A tryptophan in a loop, flanked by a leucine and lying near a β-strand, was the landmark of this site on an AsnC family transcriptional regulator from an unclassified Thermofilum.

Target sequence, possibly one domain of the protein: MLHVIEVRKPITAYLLATVRTGKEYETLELIRSMKGVKEALITYGLWDLVVKIEVDNLTELDKIISDIRGIEWIERTTTLIGV

Starting minibinder, 94 residues: GLRREYELVRREDLLDVIENFVREIDEEDADEAKLAFRIEVESEEELIEAALEIAAELQRDLSKVLGPEDRYDVRIYVKKKANGRIIAIIRRFN

Predicted structure:
């Protein structure tokens, strides 16, 4: 029985989000606890949060983005994905 | 869903391409849309700058056409080694 083992480069993504006014800190705390989140910051301008994500594949990335979007106070997300 | 693909987009045409794409999303009331193109850039730094400009322009244009209760997710795939290929996917949720 042969198993194919591939060494894969991690995927780096930056998720940009808008958050309900007054919920930025609470949202940040939830996001910082998630596996795959390397950094998370409150920002100014078009978005309220910037989240650096590192995962092994696009399926895992989709799960993390979906989990973040499931946070009640997240309104809109834009994710930049280097592939 | 709505799909638009261009072989090559010049940097000076980028914002018009994005604006027109968002107008089409609004006109067709699309829940899912995909825009794909290679962008004319000379460096990785310029590619990153273009990707950020795309994200910003999408956010501004989508905010103009979507209602306050419309939620959306945008994903912008940037292929550095594929001569600056960009794929933007927008999904709307309620």
């Amino acid at each position: 029985m042969l198993h194919v083992i591939e060494v894969r480069k991690p995927i780096t993504a930056y998720l940009l989000a808008t958050v309900r006014t007054g919920k930025e800190y609470e949202t940040l705390e939830l996001i910082r606890s998630m596996k795959g989140v390397k950094e998370a910051l409150i920002t100014y301008g078009l978005w309220d949060l910037v989240v650096k994500i590192e995962v092994d594949n696009l399926t895992e990335l989709d799960k993390i983005i979906s989990d973040i979007r499931g946070i009640e106070w997240i309104e809109r997300t834009t994710t930049l994905i280097g592939v | 869903g709505l799909r638009r693909e261009y072989e090559l987009v010049r940097r000076e045409d980028l914002l018009d391409v994005i604006e027109n794409f968002v107008r089409e999303i609004d006109e067709e009331d699309a829940d899912e849309a995909k825009l794909a193109f290679r962008i004319e850039v000379e460096s990785e730094e310029e590619l990153i700058e273009a990707a950020l400009e795309i994200a910003a322009e999408l956010q501004r244009d989508l905010s103009k056409v979507l209602g306050p209760e419309d939620r959306y997710d945008v994903r912008i795939y940037v292929k550095k080694k594929a001569n600056g290929r960009i794929i933007a996917i927008i999904r709307r949720f309620n």

All structures and binding effects described here were computed, and none was measured.

The binder's third strand paired with the target strand, using backbone hydrogen bonds from Tyr72, Val74, Ile76 and Val78 to reach target Thr77, Thr79, Ile81 and Val83. Its second helix covered target Leu46, Trp47 and Leu80. Each round introduced mutations into the template, meaning the best binder so far.

Round 1 combined p.Leu66Gln, p.Pro68Glu and p.Arg75Lys, giving a poorer predicted binder. On the strand, Lys75 preserved the salt bridge to target Asp62. In the preceding loop, Glu68 made no stable contact, while Gln66 joined helix residues Gln59 and Ser63 in hydrogen bonding to target Arg76. Binder Gly67 and Asp70 lost their backbone bonds to that arginine, possibly an unfavorable exchange.

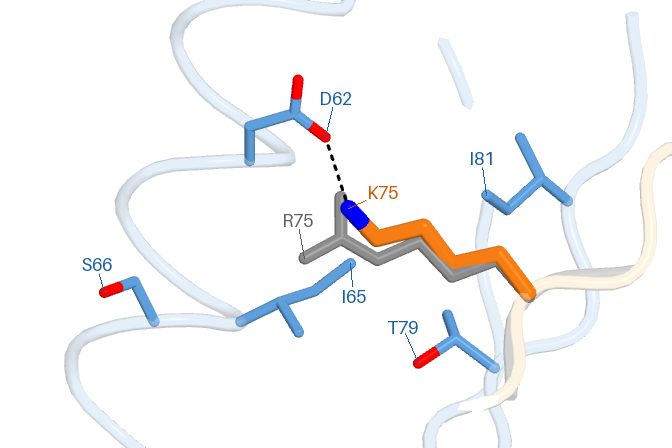
The p.Arg75Lys site near target Asp62, Ile65 and Ile81, with the old side chain gray, the new one orange and target residues blue. Here and below, any dashes link polar atoms that lie close in one sampled model; the discussion ignores those that don't recur across predictions.

In round 2, p.Ala55Val with p.Tyr72Phe ranked far worse. The larger helix residue reached beyond target Trp47 to Thr78 and Leu80, but binder Leu52 lost contact with the latter. Phe72 retained neither tyrosine's packing against target Arg76 nor its backbone pairing with Thr77, suggesting that this end of the strand had loosened.

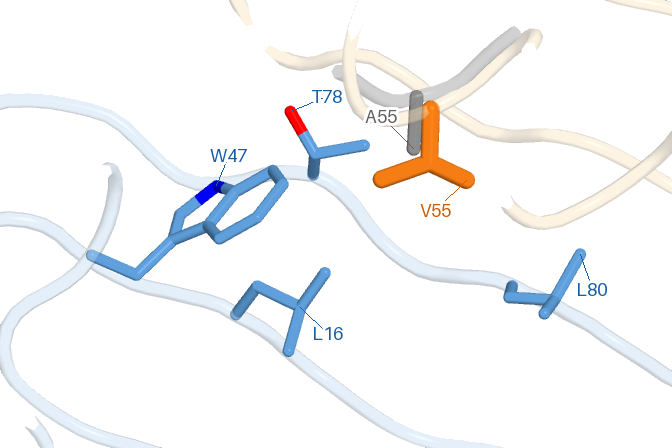
The p.Ala55Val site with target Trp47, Thr78 and Leu80.

Round 3 introduced p.Gln59Ala, p.Ser63Ala and p.Pro68Tyr, and underperformed in silico. Helix residue 59 still lay against target Leu46 and Trp47, and binder positions 63 and 68 still only grazed target Arg76. The contacts offered no clear explanation.

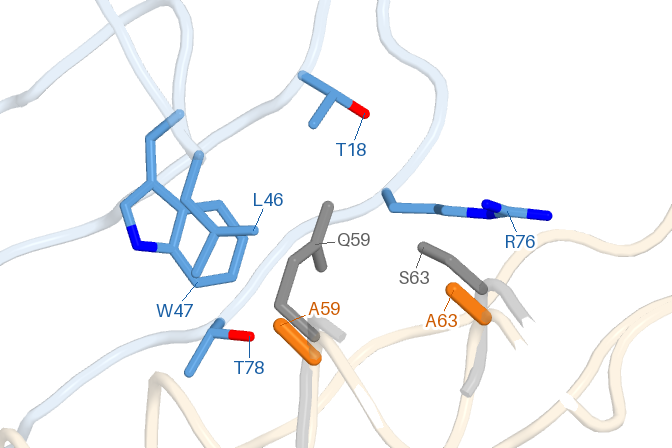
Mutations p.Gln59Ala and p.Ser63Ala near target Leu46, Trp47 and Arg76.

The strand mutations of round 4, p.Ile76Trp and p.Val78Leu, produced a large predicted loss. Both positions stayed paired, and Trp76 still touched target Leu80, but binder Lys79 left target Val83. Replacing two β-branched residues, which generally favor strands, may have made this segment less stable.

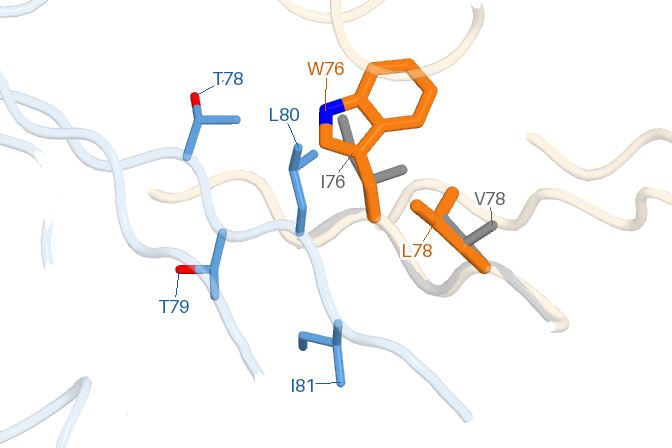
Mutations p.Ile76Trp and p.Val78Leu along target Thr78 to Ile81.

With p.Leu52Tyr, p.Arg71Asp and p.Arg75Asn, round 5 ranked worse. Helix residue 52 switched from target Leu80 to Trp47, and Asp71 traded a bond to the backbone of target Arg69 for a salt bridge with Arg76. The short, neutral Asn75 bonded to target Arg69 but could not replace the salt bridge to Asp62. Binder Tyr72 also came unpaired, so the new polar contacts apparently failed to compensate.

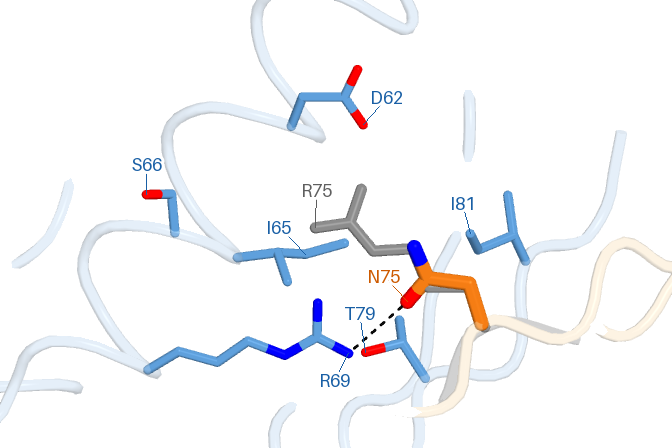
The p.Arg75Asn site with target Asp62, Arg69 and Ile81.

Round 6 paired p.Ser63Trp with p.Lys81Asn and was predicted to destabilize the complex. Despite its size, Trp63 merely brushed target Arg76, as serine had, and binder loop position 81 remained without a lasting contact. The cause was not evident.

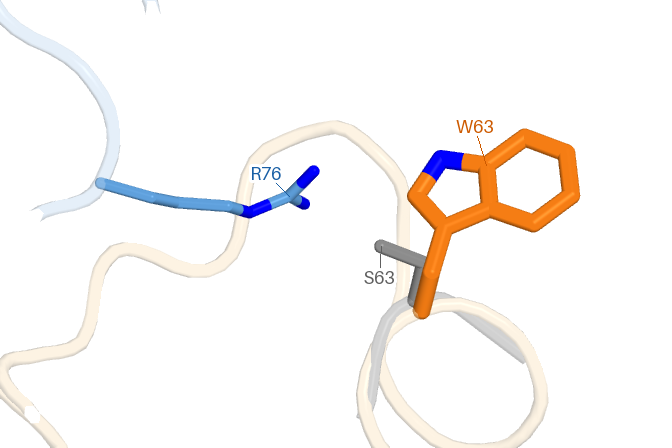
The p.Ser63Trp site beside target Arg76.

In round 7, p.Ile76Trp and p.Lys79Phe made a much poorer predicted binder. Both strand positions kept their contacts, yet binder Ala55 parted from target Trp47, and binder Tyr77 from target Val83. Two large losses now shared Trp76, suggesting that an indole was too bulky beside target Leu80, although it was never tested alone.

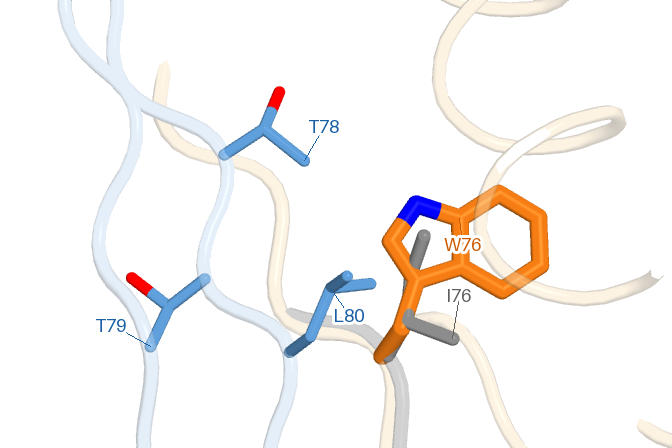
The p.Ile76Trp site with target Thr78, Thr79 and Leu80.

Round 8, comprising p.Gln59Asn, p.Arg60Met and p.Arg71Gln, underperformed severely in silico. In the template, Gln59 and Arg60 rested on the target's Leu46 loop, while Arg71 bonded to the backbone of target Arg69. The variant could not be placed reliably, leaving its contacts unknown.

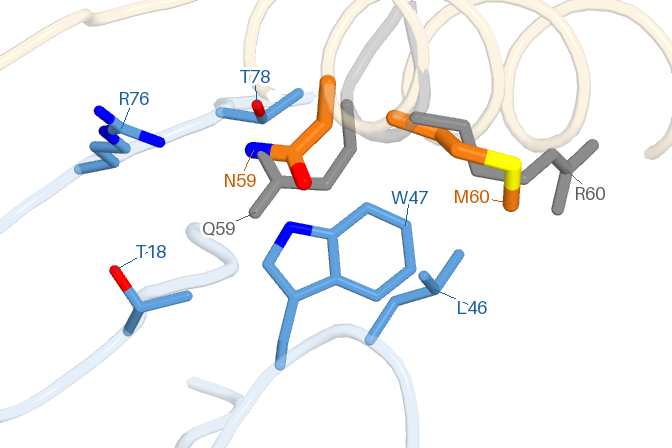
Mutations p.Gln59Asn and p.Arg60Met overlaid on the template's pose near target Leu46 and Trp47.

Round 9 tested p.Ala55Val with p.Tyr77His and ranked far worse. Val55 met target Thr78 instead of Trp47, and the smaller His77 kept target Ile81 but lost Val83. As in round 2, binder Leu52 separated from target Leu80, hinting that extra bulk at position 55 shifted the helix.

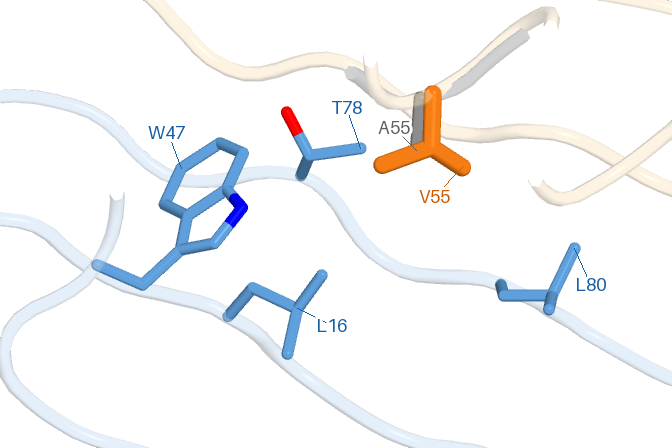
The p.Ala55Val site among target Leu16, Trp47, Thr78 and Leu80.

For p.Tyr72Gln and p.Val74Gln, in round 10, the predicted loss was large. The original strand residues had packed against target Arg76 and Thr78, and no dependable arrangement emerged for their replacements. Flexible, polar glutamines plausibly supported this stretch less well than an aromatic ring and a compact valine.

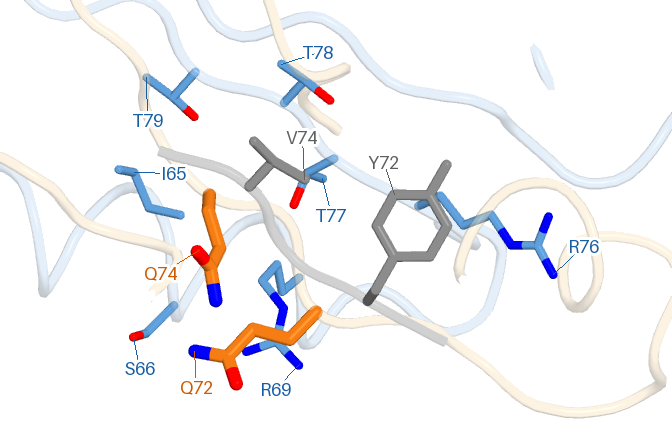
Mutations p.Tyr72Gln and p.Val74Gln overlaid on the template's pose along target Arg76 to Thr79.

Round 11 brought together p.Ile48Val, p.Val74Ile and p.Phe93Arg, yielding a poorer predicted binder. Helix position 48 stayed out of contact, and Ile74 reproduced valine's interactions. On the fourth strand, Arg93 gained a bond to the backbone of target Arg69 but put two positive charges close together, and their repulsion may have outweighed it.

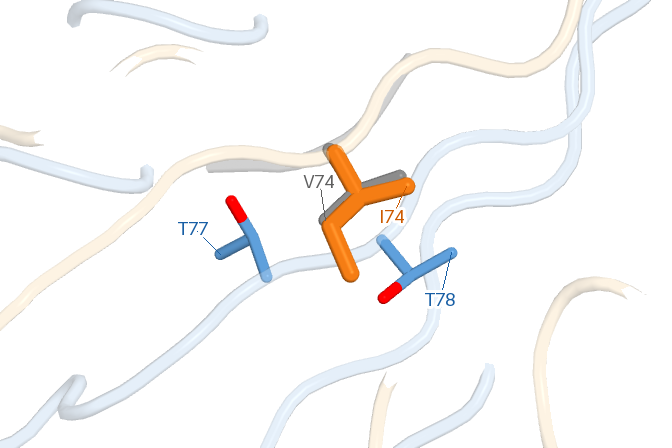
The p.Val74Ile site with target Thr77 and Thr78.

Round 12 combined p.Ala56Val, p.Val78Met and p.Phe93Tyr, giving a better predicted binder. Val56 packed against target Leu46 and Trp47, which alanine had scarcely reached. Met78 kept the strand pairing and added contact with target Leu80 and Ile81, while Tyr93 stayed against target Arg69. Fuller coverage of two hydrophobic patches probably helped, though no mutation was isolated. All three entered the template.

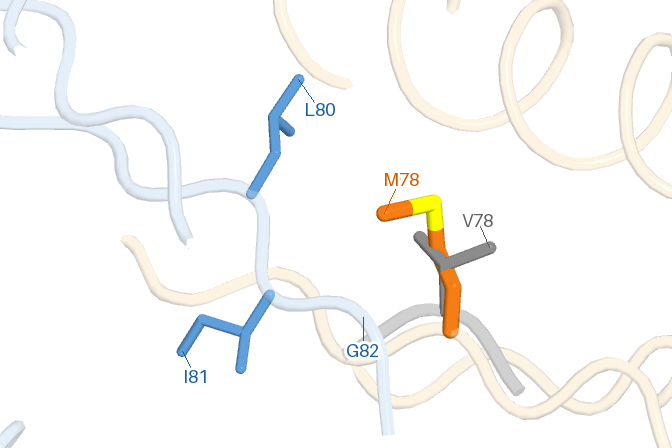
The p.Val78Met site with target Leu80, Ile81 and Gly82.

In round 13, p.Arg71Lys with p.Lys79Tyr outperformed that template in silico. At one end of the strand, Lys71 remained against target Glu75, a suitable neighbor for a positive charge, but gave up the bond to target Arg69. At the other, Tyr79 kept the contact with target Val83, perhaps offering it a broader nonpolar face. The contacts did not settle the cause, and both mutations were carried forward.

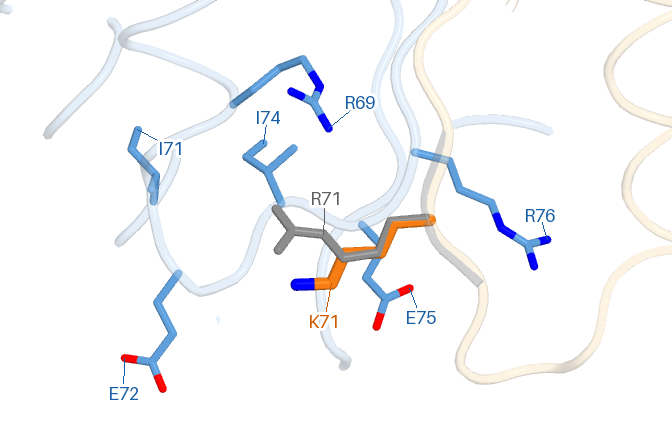
The p.Arg71Lys site with target Arg69, Glu75 and Arg76.

Round 14 added p.Ala55Val alongside the reversions p.Val56Ala and p.Met78Val, and ranked worse. The packing acquired in round 12 disappeared, and Val55 again exchanged target Trp47 for Thr78. Binder Gln59 also lost a hydrogen bond to the backbone of target Leu46. This fitted a preference for a small residue at 55 and a larger one at 56.

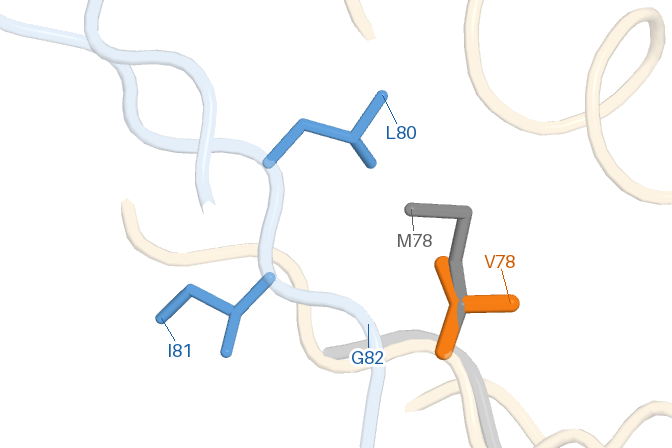
The p.Met78Val site with target Leu80, Ile81 and Gly82.

The round 15 set, p.Tyr72His, p.Arg75Ser and p.Tyr93Leu, was predicted to destabilize the complex greatly. His72 and Leu93 maintained their predecessors' contacts, whereas the small Ser75 lost both the salt bridge to target Asp62 and the packing against Ile65. That loss likely contributed, as may the departure of binder Gln59 from target Leu46.

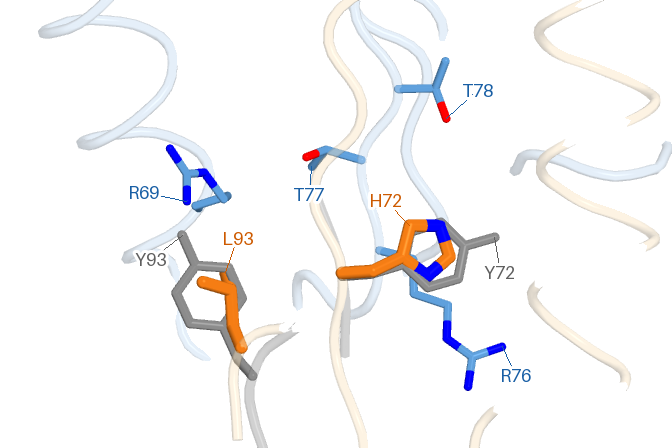
Mutations p.Tyr72His and p.Tyr93Leu near target Arg69, Arg76 and Thr77.

Round 16 applied p.Gly67Ser, p.Lys71Arg and p.Tyr93Leu, for a predicted loss. Ser67 kept the loop's backbone bond to target Arg76, Arg71 regained its bond to target Arg69, and Leu93 still lay against that residue. Binder Lys81 approached the similarly charged target Lys9, but otherwise the contacts explained little.

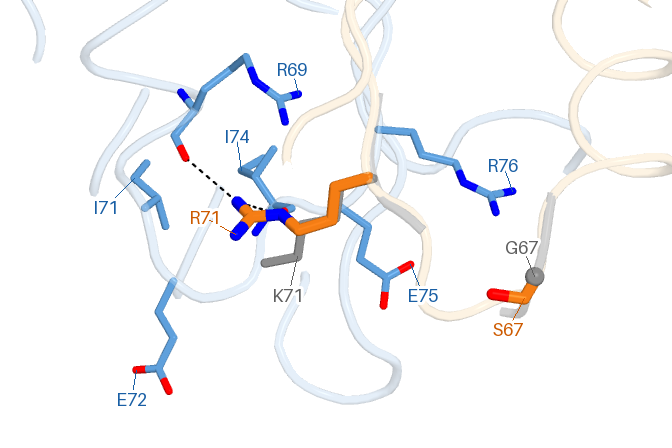
Mutations p.Lys71Arg and p.Gly67Ser near target Arg69, Glu75 and Arg76.

The best design overall came from round 13 and carried p.Ala56Val, p.Arg71Lys, p.Val78Met, p.Lys79Tyr and p.Phe93Tyr. It ranked better than the start, with a confidently predicted interface.

Final sequence: GLRREYELVRREDLLDVIENFVREIDEEDADEAKLAFRIEVESEEELIEAALEIAVELQRDLSKVLGPEDKYDVRIYMYKKANGRIIAIIRRYN

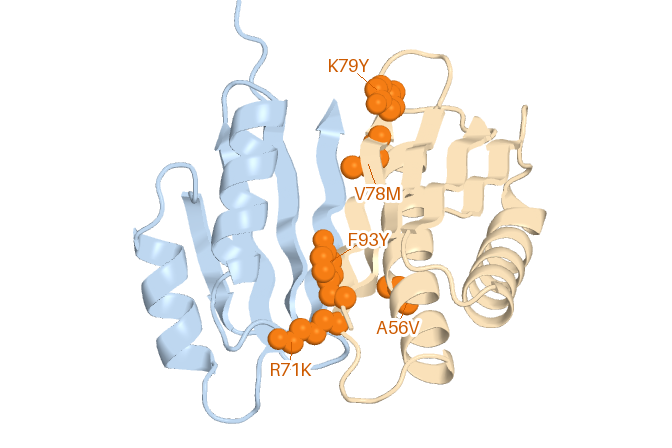
The final complex, with the target pale blue, the binder pale orange and side chains that differ from the start as orange spheres.

The predictions favored a binder strand paired along target Thr77 to Val83, with tyrosine at binder position 72, β-branched hydrophobic residues at 74 and 76, and a longer methionine at 78. Arginine at 75 served target Asp62 and Ile65, while tyrosines at 77, 79 and 93 covered target Ile81, Val83 and Arg69, and Lys71 lay against target Glu75. On the binder helix, the favored pattern was Leu52 against target Leu80, with a small Ala55, a hydrophobic Val56 and a long, polar Gln59 around the tryptophan loop.

Because mutations always came in groups, the cautions remained inferences. The predictions disfavored added bulk at binder positions 55 and 76, glutamines at 72 and 74, short neutral residues at 75, and arginine or leucine at 93. Extra hydrogen bonds were no assurance of a predicted gain, and both gains left the strand pairing intact.